Nanobody mutations and binding to E2 family protein E

The target is E2 family protein E from a Chloroflexota bacterium: MTMERRLREVELLRQRYSRVEHGSDLDWLMFKDFPLPSGWDRGSTDILVLIPPGYPETPPDNFYVPNGLRLQSNTVPGNFAEGQEVLGASWAQFSYHAETWTPTHDLWNGDTLVTFMTAVERRLREAN

The starting nanobody, numbered sequentially along its chain, is the first reference: EVQLVESGGGLVQAGGSLRLSCVASGIGANLNLMAWYRQPPGNERDWVATIFREDTYYADSVKGRFTVSRDNAKNTLYLQMNSLEPEDTATYYCWDMIKEIWGQGTLVTVSS

Modelled complex:
């Protein structure tokens, strides 16, 4: 069952992030109260990530936050579109696409949901 | 590092019950994502059950008869085996799915 890899990755994420929720089919993750660096209009946000059916060969694409997130200057972040229908609710989308994606069966030496979230952190660190 | 030690195996008659234990020790040991496997004589290891935090999953061949659980205070994973059948005869192993560490195994023999 491909479920084993997804369970392993969610446990690794829960060791790194304080509040990780997921769908029953492990087809989405929610990072609750994810801390934001300086430069944003708030100290934390929820982050939604969709896990595609072809994972790990297909990486997640984009990530989502609640509508209304702004830079500290009260301007709209780059690559950001509000009002996206995801999982029956409205979210703001950050356009993000992995430049390289090389998963291996070894969770320690290839791309995983952990490396994807590291890229999300990097995007958010550049508050723009 | 982390070590896993199974116990509780033995000889039991068909229809009987047995509880296996797997004690985890060492720095970094935790029981958040663990599995039981079994290896029948002369065969490959087969998945039996997985526990992921509060969620449990079972192979079809053991559903309704086996229950996986844990006691985090004792760092111990359990497998309660009821209504045992001769086909359940195997060496049973616990498996840390994150650290990829096996225990040494405990033999269960179910006689008819």
């Amino acid at each position: 069952m491909t479920m084993e890899r997804r369970l392993r990755e969610v446990e690794l994420l829960r060791q790194r992030y304080s509040r990780v929720e997921h769908g029953s089919d492990l087809d989405w993750l929610m990072f609750k109260d994810f801390p934001l660096p300086s430069g944003w209009d708030r100290g934390s946000t929820d982050i939604l990530v969709l896990i595609p059916p072809g994972y790990p060969e297909t990486p997640p694409d984009n990530f989502y936050v609640p509508n209304g997130l702004r830079l500290q200057s009260n301007t709209v972040p780059g690559n950001f579109a509000e009002g996206q229908e995801v999982l029956g609710a409205s979210w703001a989308q950050f356009s993000y696409h992995a430049e390289t994606w090389t998963p291996t069966h070894d969770l320690w030496n290839g791309d995983t949901l952990v490396t994807f979230m590291t890229a999300v952190e990097r995007r958010l660190r550049e508050a723009n | 590092e982390v070590q896993l030690v199974e116990s509780g195996g033995g000889l039991v008659q068909a229809g009987g019950s047995l509880r296996l234990s797997c004690v985890a020790s060492g720095i970094g040991a935790n029981l958040n994502l663990m599995a039981w496997y079994r290896q029948p004589p002369g065969n490959e290891r087969d998945w039996v059950a997985t526990i992921f935090r509060e969620d449990t999953y079972y192979a079809d061949s053991v559903k309704g008869r086996f229950t996986v659980s844990r006691d985090n205070a004792k760092n111990t994973l359990y497998l309660q085996m009821n209504s045992l059948e001769p086909e359940d005869t195997a060496t049973y192993y616990c498996w840390d799915m994150i650290k990829e560490i096996w225990g040494q195994g405990t033999l269960v023999t179910v006689s008819s």

All structures and outcomes here are computed predictions, and none has been checked by experiment.

1. What impact does p.Leu33Ile + p.Tyr57Asp have on the nanobody's predicted binding strength? Result: It decreases, and the reference stays. In the reference, binder Leu33 in CDR1 rests against the target's helical residues Leu7, Arg8 and Glu11, while binder Tyr57 in CDR2 also touches target Leu7. The mutant cannot be placed reliably. Reshaping one side chain or bringing a charge near that nonpolar leucine could each be responsible.

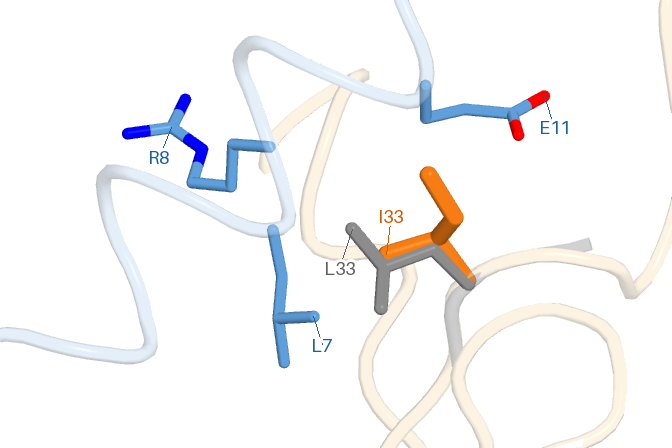
The p.Leu33Ile mutation is overlaid on the reference pose, with the old side chain gray, the new one orange and target Leu7, Arg8 and Glu11 blue. The close-ups each come from a single predicted structure, whose polar contacts are dashed; the description keeps to bonds found in a majority of the models.

2. Is the p.Asn32Thr + p.Arg53Leu mutant predicted to bind worse than the reference? Result: Yes, it is worse, and it is dropped. Binder Asn32 hydrogen bonds to target Glu11, and binder Arg53 forms a salt bridge with the same glutamate while lying against target Arg14. The mutant's pose is uncertain, but leucine cannot pair with a charge, and threonine may not reproduce the hydrogen bond.

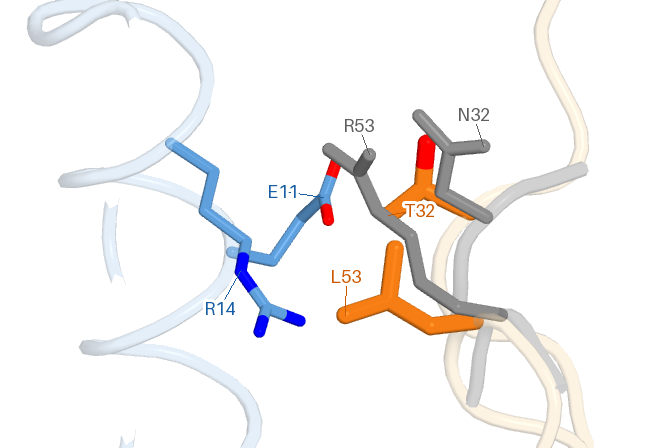
The p.Asn32Thr + p.Arg53Leu mutations are overlaid on the reference pose beside target Glu11 and Arg14.

3. Is the target expected to be bound less tightly after p.Tyr57Asp + p.Ile98Arg? Result: Yes, less tightly, so neither mutation is kept. Binder Ile98 in CDR3 sits against target Arg8, Glu11 and Leu12. No dependable pose emerges for the mutant. The new arginine might be repelled by target Arg8, although losing the tyrosine ring beside target Leu7 could also matter.

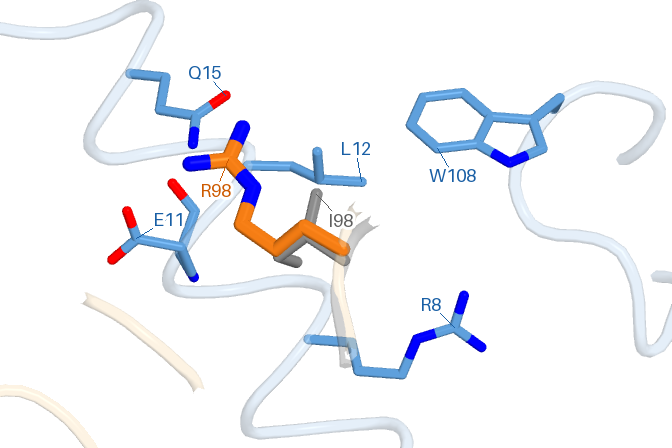
The p.Ile98Arg mutation is overlaid on the reference pose near target Arg8, Glu11, Leu12, Gln15 and Trp108.

4. Which tag fits the predicted binding of p.Leu33Ile alone: better, worse or tie? Result: Worse, so binder Leu33 stays. Its contacts with target Leu7, Arg8 and Glu11 give way to an uncertain pose. Isoleucine is the same size as leucine but branches closer to the backbone, which suggests that shape matters here.

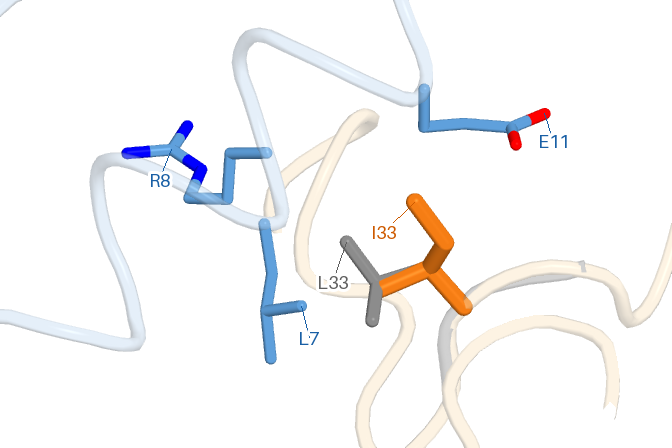
The p.Leu33Ile mutation is overlaid on the reference pose beside target Leu7, Arg8 and Glu11.

5. Does p.Phe52Ile improve or worsen predicted binding? Result: It worsens it, and the reference stands. The ring of binder Phe52 in CDR2 lies against target Leu7, Val10 and Glu11, whereas the mutant has no well-defined placement. Isoleucine is also nonpolar, so its branched shape may be what fits poorly.

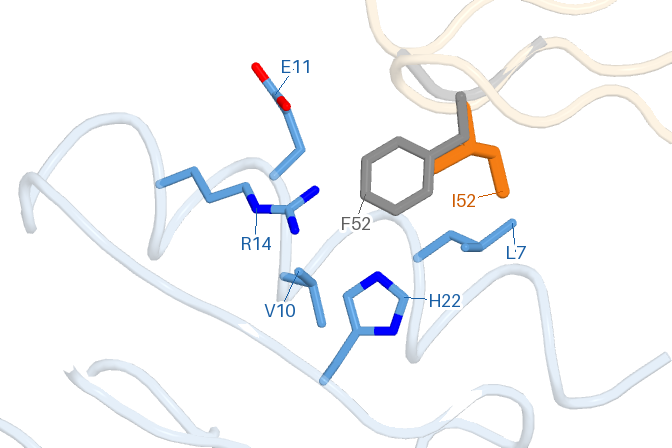
The p.Phe52Ile mutation is overlaid on the reference pose near target Leu7, Val10, Glu11, Arg14 and His22.

6. How does p.Leu33Val affect computed binding strength? Result: It decreases, and the mutation is discarded. The contacts of binder Leu33 with target Leu7, Arg8 and Glu11 cannot be confirmed for valine. Like isoleucine, valine branches at its first side-chain carbon, so both results suggest that this helix surface suits leucine's more distant branch.

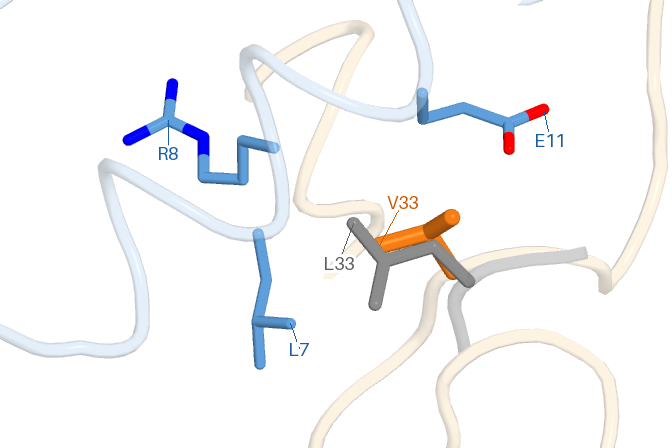
The p.Leu33Val mutation is shown with target Leu7, Arg8 and Glu11.

7. Is the p.Glu54Asp + p.Ile98Leu mutant modelled as a worse binder than the reference? Result: No, it is better, and it becomes the reference. Binder Leu98 keeps the packing against target Arg8 and Leu12 and adds a backbone hydrogen bond with Arg8, while binder residues 98 and 33 both lose contact with target Glu11. Binder residue 54 has no lasting target contact before or after. These mixed changes do not show which mutation brings the gain.

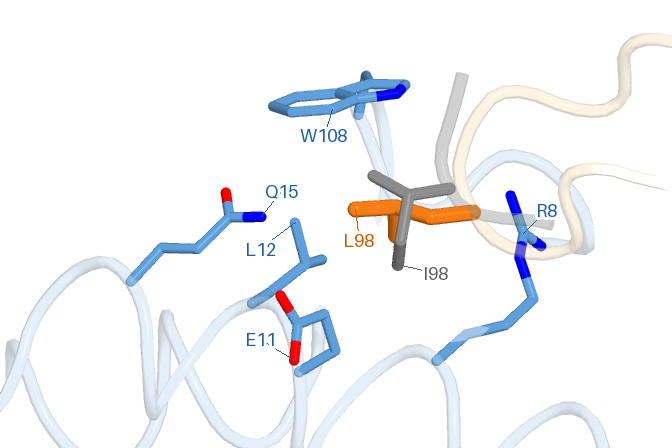
The p.Ile98Leu mutation is shown with target Arg8, Glu11, Leu12, Gln15 and Trp108.

8. Is the target predicted to be held less tightly after p.Arg53Asp? Result: Yes, less tightly, so binder Arg53 stays. The arginine pairs with target Glu11, despite lying close to the positive target Arg14. The mutant cannot be positioned with confidence. Reversing the charge probably turns attraction to Glu11 into repulsion, outweighing any benefit near Arg14.

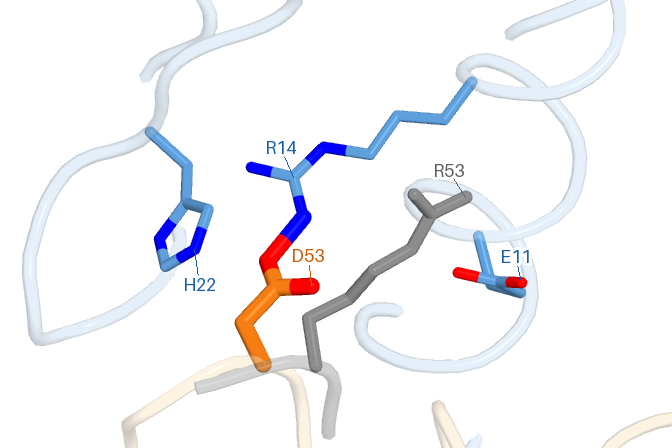
The p.Arg53Asp mutation is shown with target Glu11, Arg14 and His22.

9. Is p.Arg53Asn + p.Leu98Glu better, worse or tied in predicted binding? Result: Far worse, and it is set aside. The reference has binder Arg53 paired with target Glu11 and binder Leu98 against target Arg8 and Leu12, but the mutant's arrangement is unresolved. Asparagine cannot form the salt bridge, and glutamate would bring a charge beside target Leu12. Both may contribute.

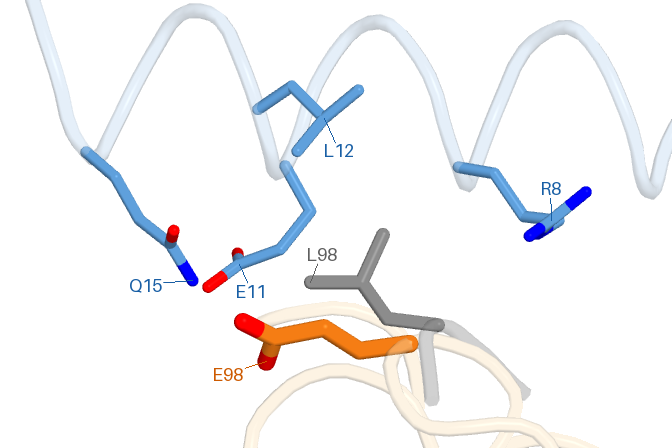
The p.Leu98Glu mutation is overlaid on the reference pose near target Arg8, Glu11, Leu12 and Gln15.

10. Can you tell whether p.Tyr57Gln + p.Leu98Gly improves or worsens modelled binding? Result: It worsens it greatly, and the reference stays. Binder Tyr57 and Leu98 cover target Leu7 and Leu12, respectively. No trustworthy pose is found for the mutant. Glutamine is polar and glycine has no side chain, so nonpolar packing is probably lost at both target leucines.

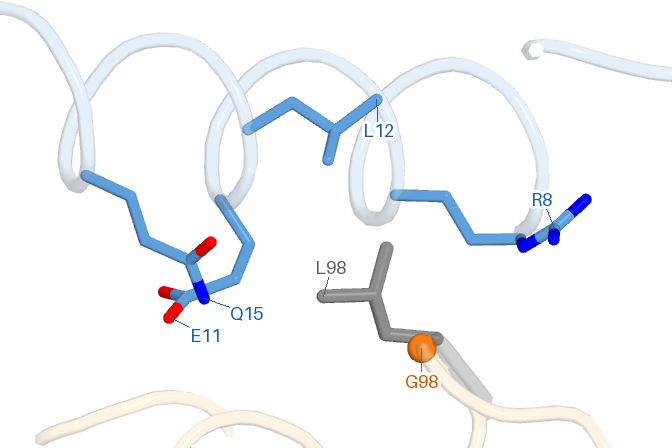
The p.Leu98Gly mutation is overlaid on the reference pose near target Arg8, Glu11, Leu12 and Gln15.

11. What does p.Met97His + p.Leu98Asp do to predicted binding strength? Result: It decreases sharply, and neither mutation is kept. Binder Met97 lies along target Glu4 and Arg8, and both it and binder Leu98 make backbone hydrogen bonds with Arg8. The mutant's contacts are uncertain. Two polar replacements may spoil the fit of this nonpolar stretch of CDR3, though their effects cannot be separated.

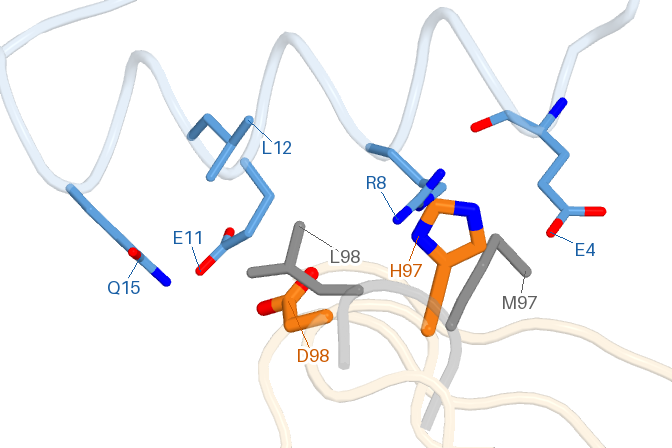
The p.Met97His + p.Leu98Asp mutations are overlaid on the reference pose near target Glu4, Arg8, Glu11, Leu12 and Gln15.

12. Is the p.Phe52Ser + p.Asp55Gly mutant expected to bind worse than the reference? Result: No, it is better, and both mutations enter the reference. Binder Ser52 only grazes target Leu7, where phenylalanine meets Leu7, Val10 and Glu11, and binder Gly55 gives up a faint contact with target His22. Meanwhile, binder Asp54 gains a salt bridge with target Arg14 and a hydrogen bond to His22. Binder Leu98 trades its contacts with target Arg8 for packing against Glu11. A smaller side chain and a flexible glycine may together let CDR2 settle differently, but neither is tested alone.

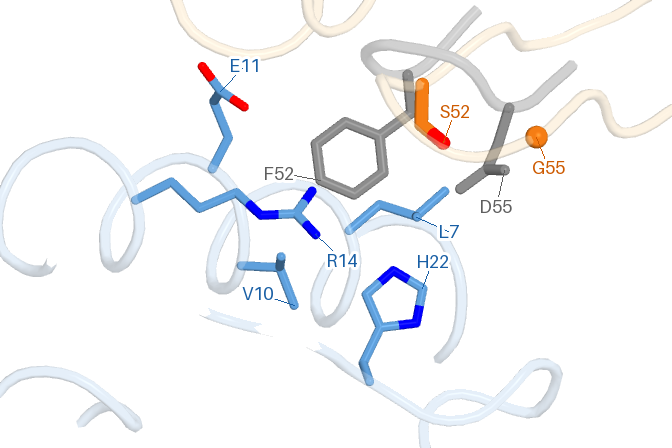
The p.Phe52Ser + p.Asp55Gly mutations are shown with target Leu7, Val10, Glu11, Arg14 and His22.

13. Is the target expected to be bound less tightly after p.Leu33Phe + p.Leu98Met? Result: Yes, far less tightly, and the mutant is dropped. In the reference, binder Leu33 touches target Leu7 and Arg8, and binder Leu98 touches target Glu11 and Leu12. The mutant has no reliable placement. Both replacements are nonpolar, so shape is the likely problem, whether from the bulky ring or the unbranched methionine.

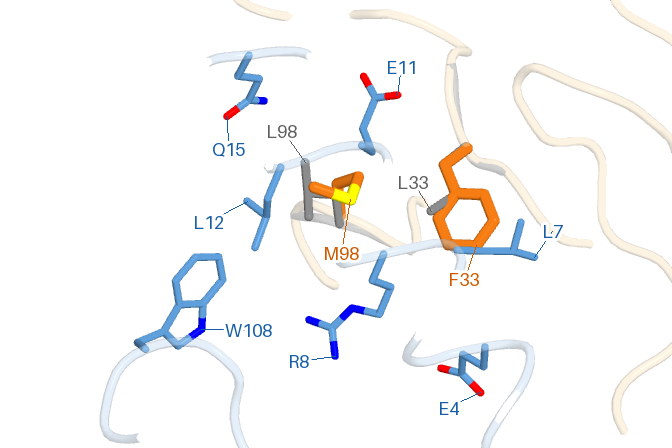
The p.Leu33Phe + p.Leu98Met mutations are overlaid on the reference pose near target Glu4, Leu7, Arg8, Glu11, Leu12, Gln15 and Trp108.

14. Which tag suits the computed binding of p.Tyr57Pro + p.Glu100Ser: better, worse or tie? Result: Far worse, so the reference stands. Binder Tyr57 now rests on target Met3 and Leu7, and binder Glu100 forms a salt bridge with target Arg8. The mutant's pose is unclear. Proline removes the aromatic ring and may distort the backbone, while serine cannot supply the negative charge.

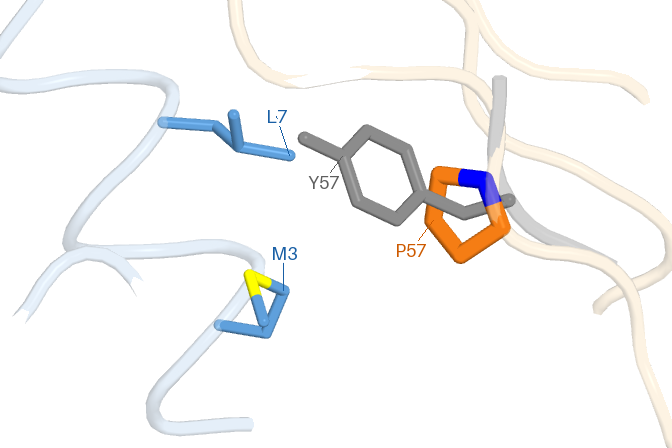
The p.Tyr57Pro mutation is overlaid on the reference pose beside target Met3 and Leu7.

15. Does p.Ser52Phe + p.Arg53Leu improve or worsen predicted binding? Result: It worsens it greatly, and neither mutation is kept. Binder Ser52 hardly meets target Leu7, while binder Arg53 pairs with target Glu11. The mutant cannot be placed with any certainty. Leucine forfeits that salt bridge, and the restored ring might undo the arrangement that brings binder Asp54 to target Arg14.

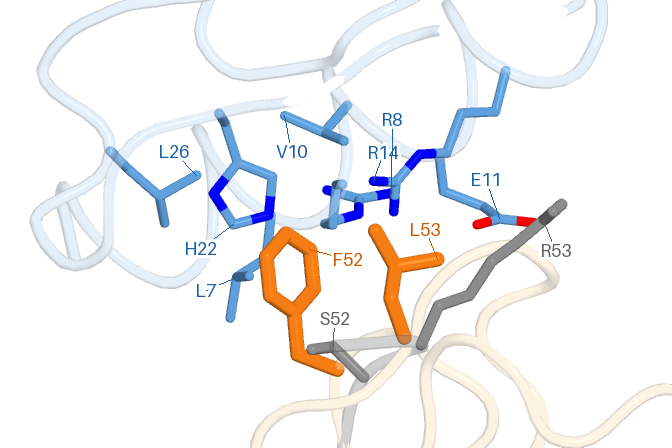
The p.Ser52Phe + p.Arg53Leu mutations are overlaid on the reference pose near target Leu7, Arg8, Val10, Glu11, Arg14, His22 and Leu26.

16. What impact does p.Tyr57Phe have on modelled binding strength? Result: It decreases, so binder Tyr57 stays. Phenylalanine still meets target Leu7 but loses the contact with target Met3. The two side chains differ only by a hydroxyl group, which may extend the ring's reach or help orient it.

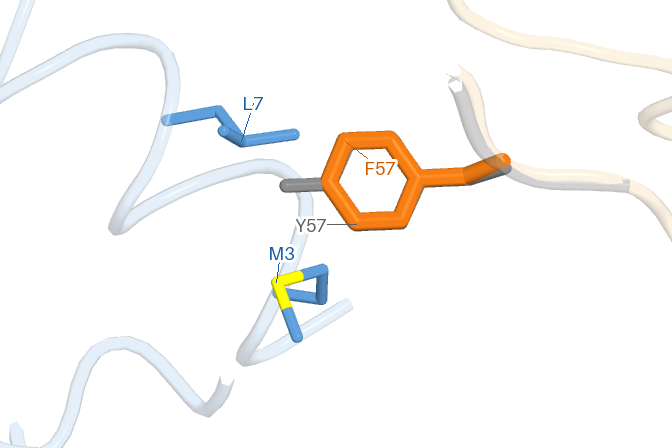
The p.Tyr57Phe mutation is shown with target Met3 and Leu7.

17. Is the p.Leu98Ile mutant predicted to bind worse than the reference? Result: No, it is far better, and it becomes the reference. Binder Leu98 touches target Glu11 and Leu12, and the restored isoleucine reaches target Arg8 as well. Binder Asp54 loses its hydrogen bond to target His22, and binder Glu100 loses its packing against target Arg8, though both keep their salt bridges. Isoleucine's broader fit on the helix probably outweighs these losses. The gain in mutant 7 may therefore come from p.Glu54Asp, or the preference at binder position 98 may depend on CDR2.

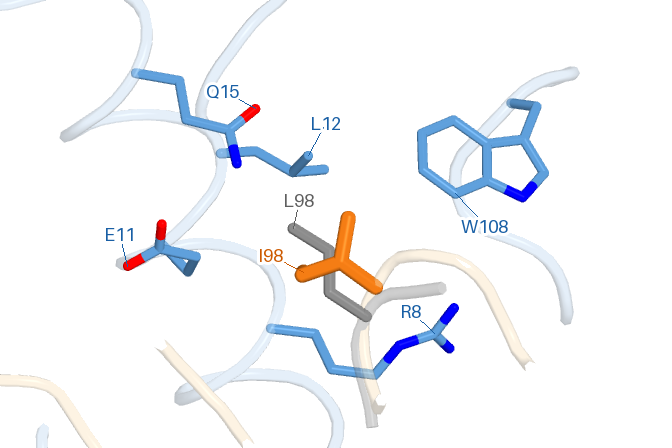
The p.Leu98Ile mutation is shown with target Arg8, Glu11, Leu12, Gln15 and Trp108.

18. Is the target predicted to be held less tightly after p.Asp54Gly? Result: Yes, less tightly, so binder Asp54 stays. Its salt bridge with target Arg14 disappears, and glycine makes no lasting contact in its place. This single mutation suggests that the charge pair helps hold CDR2 against the target.

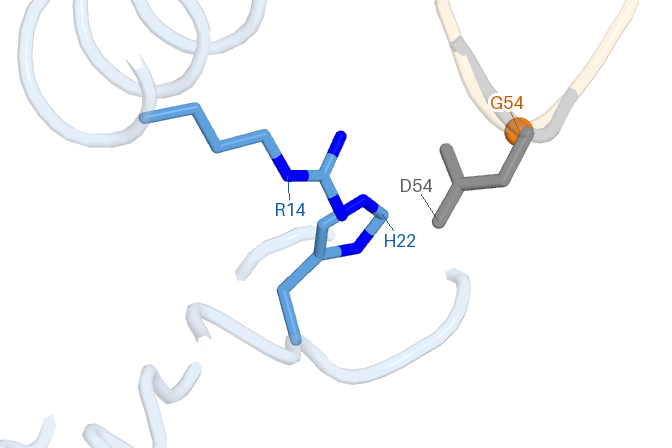
The p.Asp54Gly mutation is shown with target Arg14 and His22.

19. Is p.Arg53Ala better, worse or tied in predicted binding? Result: Far worse, and the reference stays. Binder Arg53 pairs with target Glu11 and lies along target Arg14, whereas alanine merely brushes Arg14. Arginine's charge and length probably both count, consistent with the losses in the mutants carrying leucine, aspartate or asparagine here.

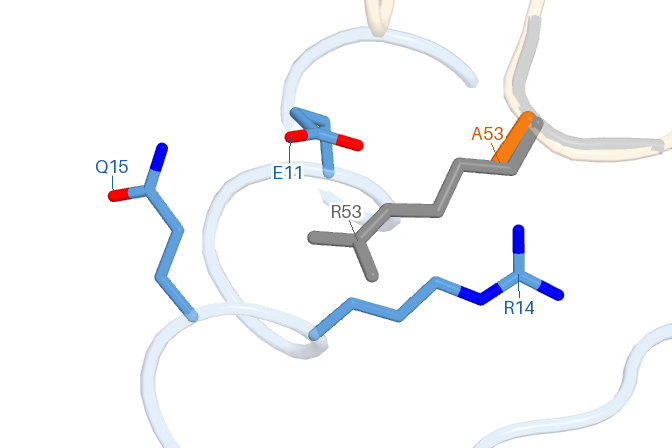
The p.Arg53Ala mutation is shown with target Glu11, Arg14 and Gln15.

The best design overall is mutant 17, which differs from the start by p.Phe52Ser + p.Glu54Asp + p.Asp55Gly. Its interface is modelled with confidence, and it is predicted to bind far better than the starting nanobody.

Its sequence is: EVQLVESGGGLVQAGGSLRLSCVASGIGANLNLMAWYRQPPGNERDWVATISRDGTYYADSVKGRFTVSRDNAKNTLYLQMNSLEPEDTATYYCWDMIKEIWGQGTLVTVSS

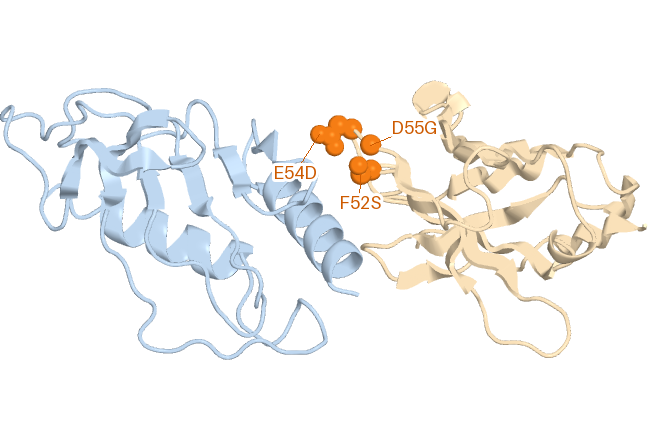
The whole final complex has the target in pale blue and the binder in pale orange, with side chains that differ from the start as orange spheres.

For this target, the predictions favor a binder that covers the helical surface from Glu4 to Arg14 with closely fitting nonpolar side chains and matches its charges. The packing comes from binder Leu33 and Tyr57 at target Leu7, binder Met97 at target Glu4 and Arg8, and binder Ile98 across target Arg8, Glu11 and Leu12. Binder Arg53, Asp54 and Glu100 pair with target Glu11, Arg14 and Arg8, respectively, and binder Asn32 adds a hydrogen bond to target Glu11. Small residues at binder positions 52 and 55 are favored as a pair. The evidence is less direct for binder Asn32, Met97 and Glu100, which are never mutated alone.

The predictions argue against replacing binder Arg53, removing the acid at position 54 or the hydroxyl at 57, and placing isoleucine or valine at 33 or isoleucine at 52. Charged residues and glycine at binder position 98 also look best avoided, although each is tried only alongside another mutation.